# Reading a nanobody's interface with a LeuA regulatory domain

Our starting design is a nanobody modelled with all three CDR loops against its target, the allosteric (dimerisation) domain of 2-isopropylmalate synthase LeuA from a Tissierellia bacterium. Every structure and outcome here comes from computation, with nothing measured.

Target: MSIDTVKRDYESMERDIERLDSIMSCKFVVDGDEVKEIHIVSNGTRPPKQISRDVQSVLIATYESYIDHKIISIAELPGGELSKRTSRLKIERISYEERGKKTSVEVALADESKIYESSTTGINTNRNVERMLVKTVLENVEKSLGIQDRFILEEVKTVDLSSSNGVVIVVLVYITEEQEKRLCGSSLIEGDYRRAVVKATLDALNRIIIR

Starting nanobody: EVQLQASGGGLVQAGGSLRLSCAASGRSLSFDPMAWFRQAPGKEREFVTAIWGPGNYTSYTDSVKGRFTISRDNAKNTVYLEMNSLKPEDTAVYYCATNVTYRDGSPDDPSAYDYWGQGTQVTVSS

Predicted starting complex, target first:
Amino acid sequence: MSIDTVKRDYESMERDIERLDSIMSCKFVVDGDEVKEIHIVSNGTRPPKQISRDVQSVLIATYESYIDHKIISIAELPGGELSKRTSRLKIERISYEERGKKTSVEVALADESKIYESSTTGINTNRNVERMLVKTVLENVEKSLGIQDRFILEEVKTVDLSSSNGVVIVVLVYITEEQEKRLCGSSLIEGDYRRAVVKATLDALNRIIIR
Amino acid sequence: EVQLQASGGGLVQAGGSLRLSCAASGRSLSFDPMAWFRQAPGKEREFVTAIWGPGNYTSYTDSVKGRFTISRDNAKNTVYLEMNSLKPEDTAVYYCATNVTYRDGSPDDPSAYDYWGQGTQVTVSS
């Protein structure tokens, strides 16, 4: 190594690839100095083989990096269609642990065959914890569907019905190539607010994610 | 780790009043449901009342409705049980409990709660 001045900048490679037509995202999986996998999400407007060639060309031309096409994985969004679930996810567990000024929210959702678990950490305020509950559910649901960043939290609100009853309302945005679609869900607050937030979120999602 | 300290019990004549307190440490109570249970000698532990957030939503067993009031002070991290018009039948050890990890279950079932206070004795003489 006569000159140790060349440094690989995988973030720059990812950004350059993401500028290519039809590519929505690119992520390198690296082990030490070796690129093991390149994961690409495409909007489906170009054939995967053509995308793969363009990715290789960018890496050669800009970074003198020669990547085997076999490590490039391309997932296409099928015109905005979801691969829907046949059964609803049920709440397995909700937990919440404080650590100083931060808290971690964990949600486990399950169907007949699998448990999906995620956690979110953030600043410990009531509003942030509410939002973290919703975001953690969204992460679990997206894992179950094999998608990412398709459901965005817009609002969580509690509405009092009487002195002893309340409702949680959740508004989400579902993002497609063509448009953004708002989803709304609700749940009565029966004995546990955390449960009600999660149920309201699932109520909003089930209209679009269940066959 | 959550610890609950129940206090305020004592001896009182029928028709009297007591105020129980349940102070929590190790965790904020803002989202966790809090409940009072009681156990009379020779009987199973029974649900009395619960309160849950973010508002002050409450539930009461029928035998205490209109006489008992549960409340919460988040600044002091404490739940209260105001007991009025006490009857000899209210004599029991009163336990506070909280549910830190939600699992599917009924809020009036003791198994739904994972942390318990030591209890405070309430004795109502005739």

Numbering is sequential along each chain, without an antibody scheme. CDR1 sets Phe31 against the target's helices and pairs Asp32 with target Arg194. CDR2 covers the target loop around Ile189, while CDR3 lies along the strand bearing target Ile94. Each design swaps nanobody residues in the baseline, the best design so far.

## The target's strand and neighbouring loop

Thr101 in CDR3 rests on target Arg93 and Ser95. What is the expected effect of Thr101→Trp on binding? It should weaken greatly, and no reliable pose emerges. The indole is probably too bulky to lie against this strand.

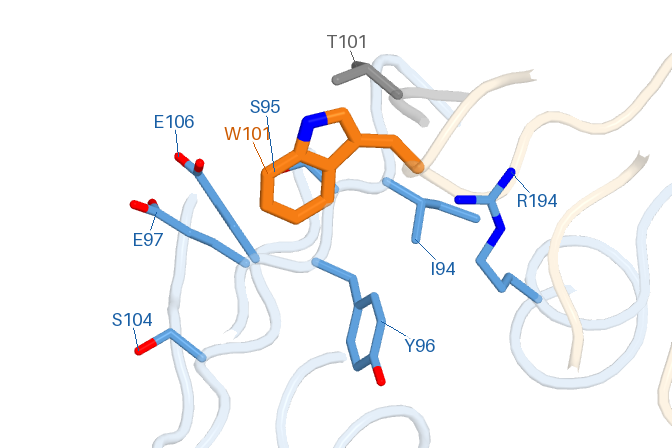
Thr101→Trp overlaid on the baseline pose near target Ser95 and Tyr96, with the old side chain gray, the new one orange and target residues blue. Each close-up shows one of several predicted models, with close polar atoms joined by dashes; the text follows the consensus of the predictions, so the two can differ.

Trp52 in CDR2 hydrogen-bonds to the backbone of target Ile189 and leans on Glu190 and Gly191. Is Trp52→Tyr a worse binder than the baseline? No, it is predicted to be better, and becomes the baseline. Tyrosine loses that bond but sits against Ile189 and Gly191; perhaps the smaller ring fits this loop more comfortably.

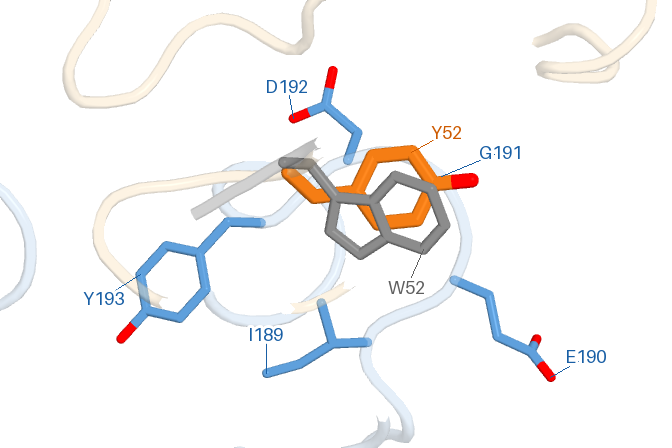
Trp52→Tyr beside target residues Ile189 to Tyr193.

Tyr102 in CDR3 touches target Ile91, Ile94, Asp192 and Arg195, hydrogen-bonding to Arg195 and, backbone to backbone, to Ile94. Would Tyr102→Asn be worth keeping? No, predicted binding falls steeply, leaving no dependable pose. Asparagine presumably cannot replace the ring's cover of the isoleucines.

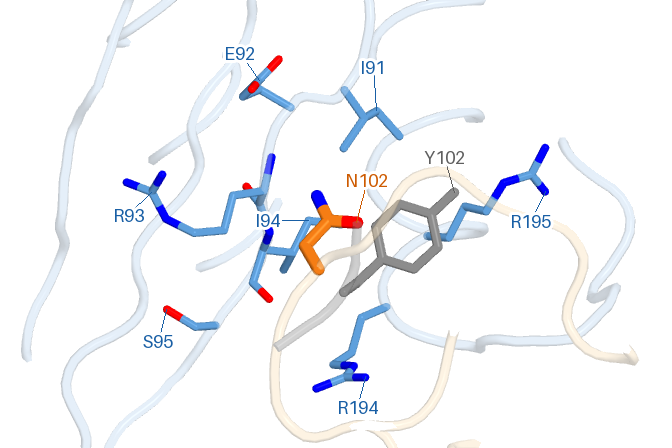
Tyr102→Asn overlaid on the baseline pose among target Ile91, Ile94 and Arg195.

## The helices and the surrounding rim

Phe31 nestles among target Tyr96, Asn126, Val129, Glu130, Tyr193 and Arg194. Gly53 grazes target Tyr193, Tyr102 holds the strand, and Arg103 sits near the like-charged target Arg93. True or false: with Phe31→Leu/Gly53→Ser/Tyr102→Asp/Arg103→Phe, the nanobody binds less well? True, far less well in the prediction, with its placement uncertain. Losing two buried rings is a plausible cause, though no swap is isolated.

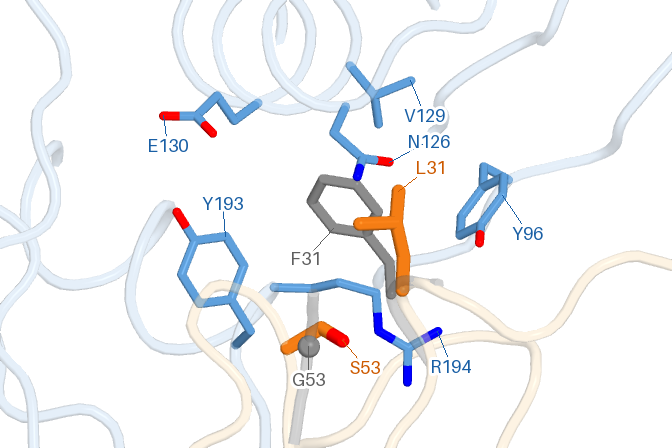
Phe31→Leu and Gly53→Ser overlaid on the baseline pose near target Val129 and Tyr193.

Pro54 lies on target Tyr193, and Val100's backbone bonds to target Arg194. If we change these along with the same two rings, in Phe31→Tyr/Pro54→Ile/Val100→Gln/Tyr102→Asp, does binding strengthen? No, it is computed to weaken sharply, without a credible pose. Asp102 is again a suspect, since it puts a charge beside the target's isoleucines and Asp192.

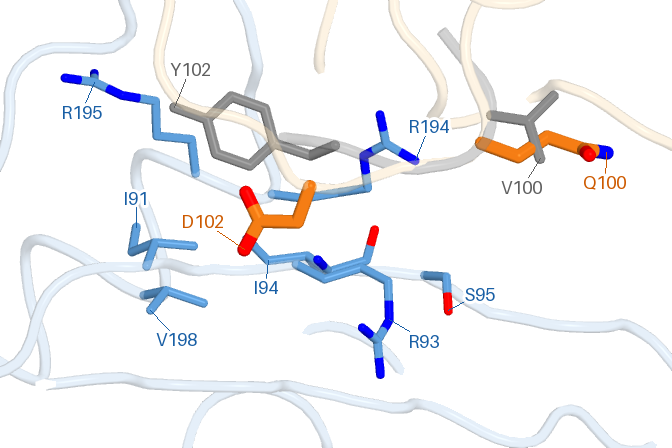
Tyr102→Asp and Val100→Gln overlaid on the baseline pose near target Ile94, Arg194 and Arg195.

Ser28 brushes target Tyr96 and Glu98, and Asn56 brushes target Ser163 and Ser164. Tyr52 and Thr101 sit on the loop and strand as before. What should we expect from Ser28→Ile/Tyr52→Leu/Asn56→His/Thr101→Ile? Essentially no change in predicted binding, so the baseline stays. Ile28 meets target Glu98, His56 remains peripheral, and Ile101 keeps only Arg93. Leu52 retains the loop contacts and adds a backbone bond to target Tyr193. These may be tolerant positions, or gains and losses may cancel.

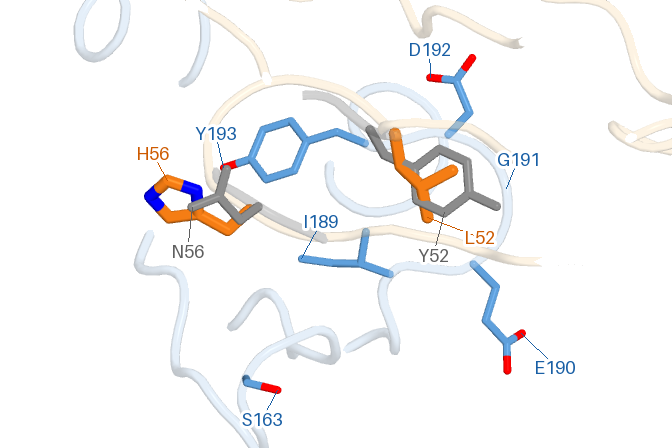
Tyr52→Leu and Asn56→His near target Ser163, Ile189 and Tyr193.

## The CDR2 patch

Beyond Tyr52 and Asn56, Tyr57 covers target Thr158, Asn165, Gly166 and Ile189 and hydrogen-bonds to Asp160, while Thr58 pairs backbones with target Ser164. Is Tyr52→Thr/Asn56→Leu/Tyr57→His/Thr58→Asn worse than the baseline? Yes, much worse by prediction. Thr52 keeps its neighbours and Leu56 reaches target Asp160 and Ile189, but His57 shifts toward Glu190 and Gly191, and Asn58 loses steady contact. Pro33, Val100 and Pro107 also lose contacts, suggesting a disturbance spreading beyond CDR2.

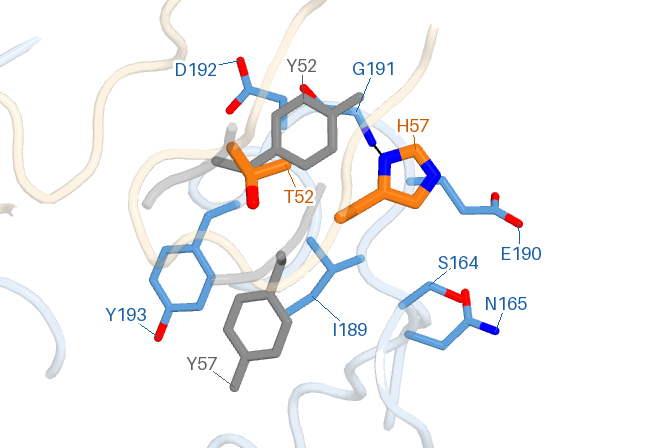
Tyr57→His and Tyr52→Thr near target Asn165, Ile189 and Gly191.

## Around CDR1's pocket and across the loops

Take Phe31 in its pocket, Tyr57 on its patch, and Thr101 and Arg103 beside target Arg93. Is Phe31→Leu/Tyr57→Thr/Thr101→Ile/Arg103→His worth adopting? No, modelled binding drops heavily and the pose is unresolved. Ile101 was tolerated in other company, so suspicion falls more on the shrunken side chains at 31 and 57.

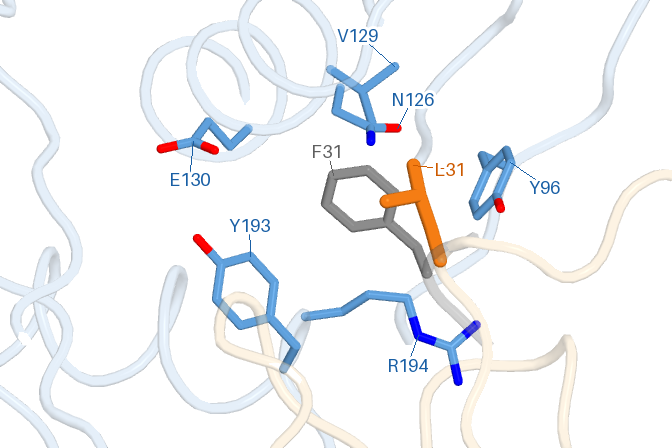
Phe31→Leu overlaid on the baseline pose among target Tyr96, Val129 and Tyr193.

Ser30 in CDR1 only skims target Asn126. True or false: Ser30→Gln costs binding? False; it is expected to bind about as well, and the baseline stands. Glutamine hydrogen-bonds to Asn126, while Phe31 loses touch with target Glu130. A bond at the rim may gain little when water offers the same.

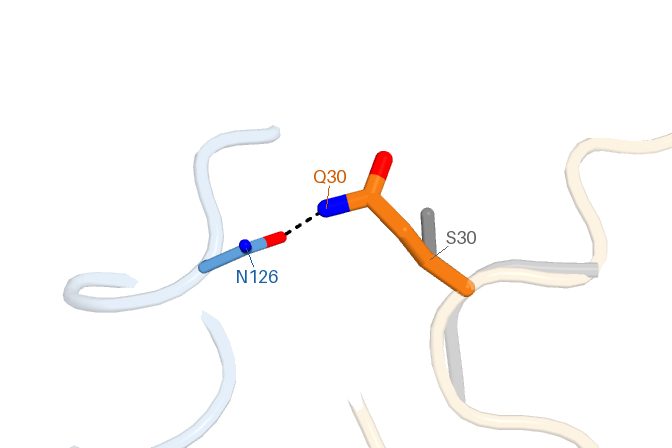
Ser30→Gln beside target Asn126.

Return to pocket-filling Phe31, the CDR2 tyrosines around target Ile189, and Arg103 near target Arg93. Would Phe31→Trp/Tyr52→Trp/Tyr57→Gln/Arg103→Val bind more strongly? No, the prediction is far weaker, with no trustworthy pose. This undoes the earlier gain at 52 and removes the ring at 57, so it says little about Trp31 itself.

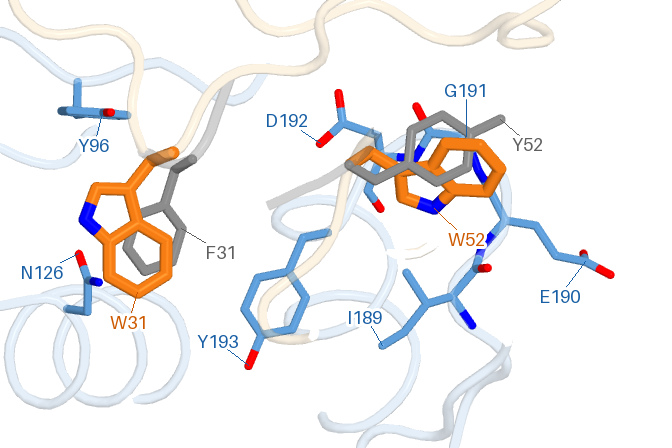
Phe31→Trp and Tyr52→Trp overlaid on the baseline pose near target Asn126, Ile189 and Tyr193.

Arg27 lies on target Tyr96 and bonds to its backbone, with Ser28 lightly touching nearby. Tyr52 covers the target loop, and Asp104 grazes target Ile91. What effect do we expect from Arg27→Ser/Ser28→Glu/Tyr52→Asn/Asp104→Thr? A large predicted loss, and no settled pose. Shorter residues at 27 and 52 might surrender packing, and Glu28 could repel target Glu98.

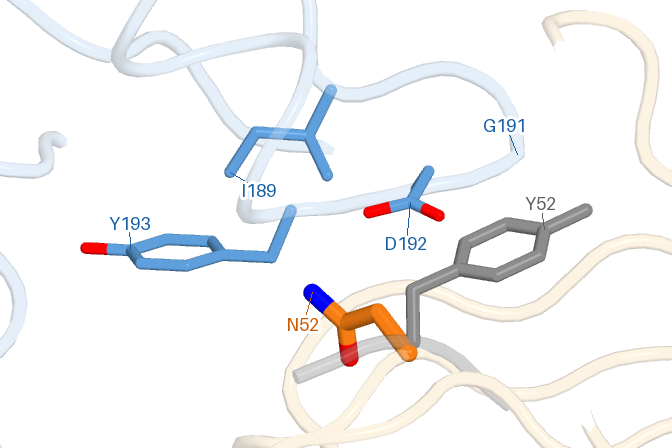
Tyr52→Asn overlaid on the baseline pose near target Ile189 and Gly191.

Alongside Phe31 in the pocket and Tyr57 on its patch, consider Asn99, whose backbone bonds to target Arg194, and Asp108, which has no steady contact. Is Phe31→Trp/Tyr57→Trp/Asn99→Gln/Asp108→Tyr worse than the baseline? No, it is computed to be better, and all four swaps carry forward. Trp31 adds contact with target Leu133 and a hydrogen bond to Asn126. Trp57 reaches target Tyr193 but loses Gly166 and the Asp160 bond, while Tyr52 gains a bond to target Gly191's backbone. Gln99 keeps its bond, and Tyr108 stays clear. Broader aromatic packing is the likely benefit, though we cannot divide the credit.

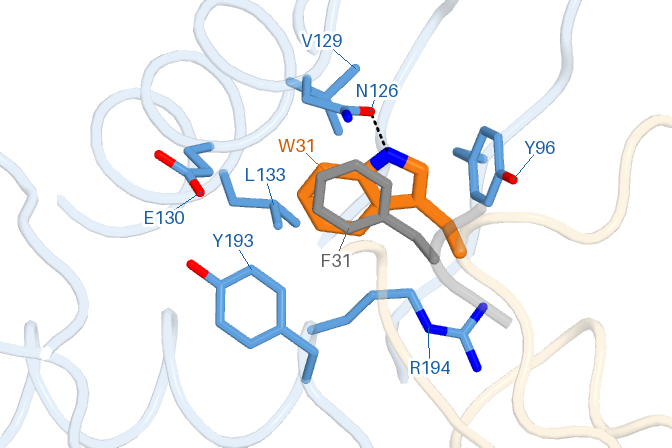
Phe31→Trp among target Asn126, Val129, Leu133 and Tyr193.

## CDR3 along the strand

Asp104 makes only glancing contact with target Ile91 and Glu92. Would Asp104→Gly be worth keeping? No, predicted binding declines severely and the pose becomes unreliable. The contacts do not explain this; glycine may loosen CDR3.

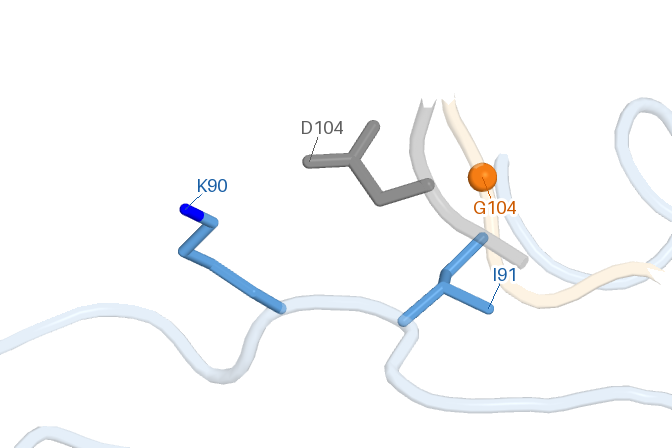
Asp104→Gly overlaid on the baseline pose beside target Lys90 and Ile91.

Thr101 now rests on target Arg93 alone. True or false: with Thr101→Val, binding falls short of the baseline? False; it is predicted to improve, giving a new baseline. Valine touches both Arg93 and Ser95. Trading a hydroxyl for a methyl probably improves packing without tryptophan's bulk.

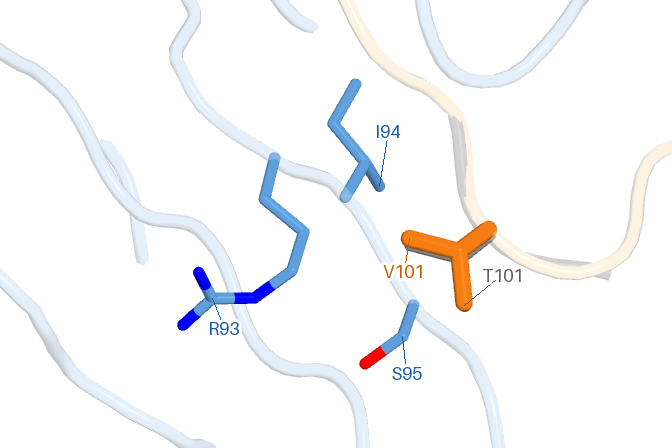
Thr101→Val against target Arg93, Ile94 and Ser95.

Tyr102 still spans target Ile91, Ile94, Asp192 and Arg195. If the nanobody carried Tyr102→Ser, would binding strengthen? No, it is expected to weaken. Serine keeps the Ile94 backbone bond and hydrogen-bonds to Asp192 and Arg195, but loses Ile91. Polar bonds apparently cannot replace the ring's packing.

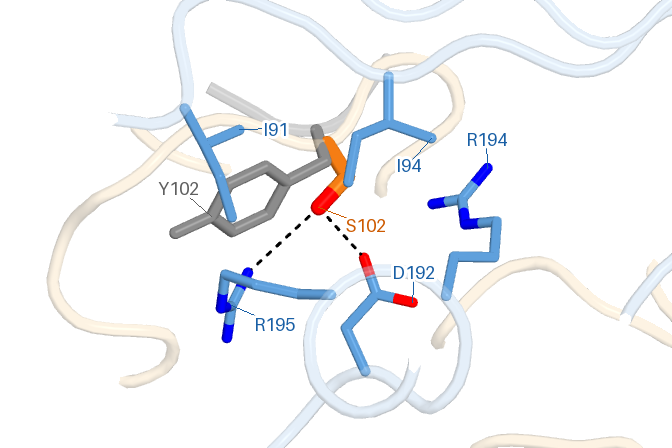
Tyr102→Ser near target Ile94, Asp192 and Arg195.

## What this surface favors

The best design carries Phe31→Trp/Trp52→Tyr/Tyr57→Trp/Asn99→Gln/Thr101→Val/Asp108→Tyr. It is predicted to bind far better than the start, with a confidently modelled interface.

Final nanobody: EVQLQASGGGLVQAGGSLRLSCAASGRSLSWDPMAWFRQAPGKEREFVTAIYGPGNWTSYTDSVKGRFTISRDNAKNTVYLEMNSLKPEDTAVYYCATQVVYRDGSPYDPSAYDYWGQGTQVTVSS

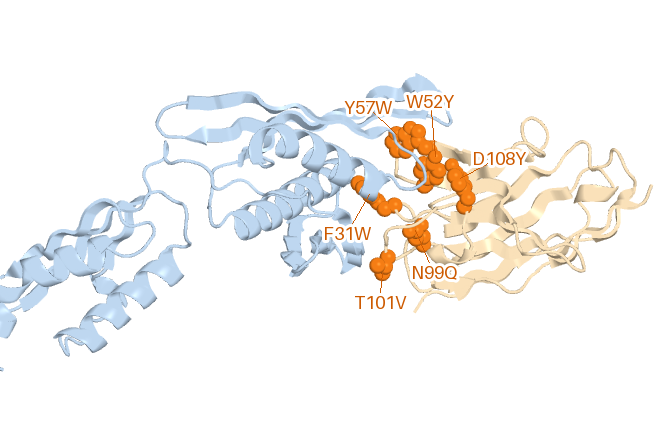
The final complex, with the target pale blue, the nanobody pale orange and side chains differing from the start as orange spheres.

The predictions favor large aromatics at nanobody position 31, between the target's helices, and at 57, beside target Ile189, though both tryptophans arrived in one group. They favor tyrosine at 52 on the target loop, compact valine at 101, and tyrosine at 102 against the strand's isoleucines. The best design also retains Arg27 on target Tyr96, regains the bond from 57 to target Asp160, and holds target Arg194 through Asp32's salt bridge and the backbones of 99 and 100.

They disfavor tryptophan at 101, small polar residues at 102, glycine at 104 and, less certainly, smaller side chains at 31 and 57. Extra hydrogen bonds alone bring little predicted benefit; this target seems to reward well-fitted packing.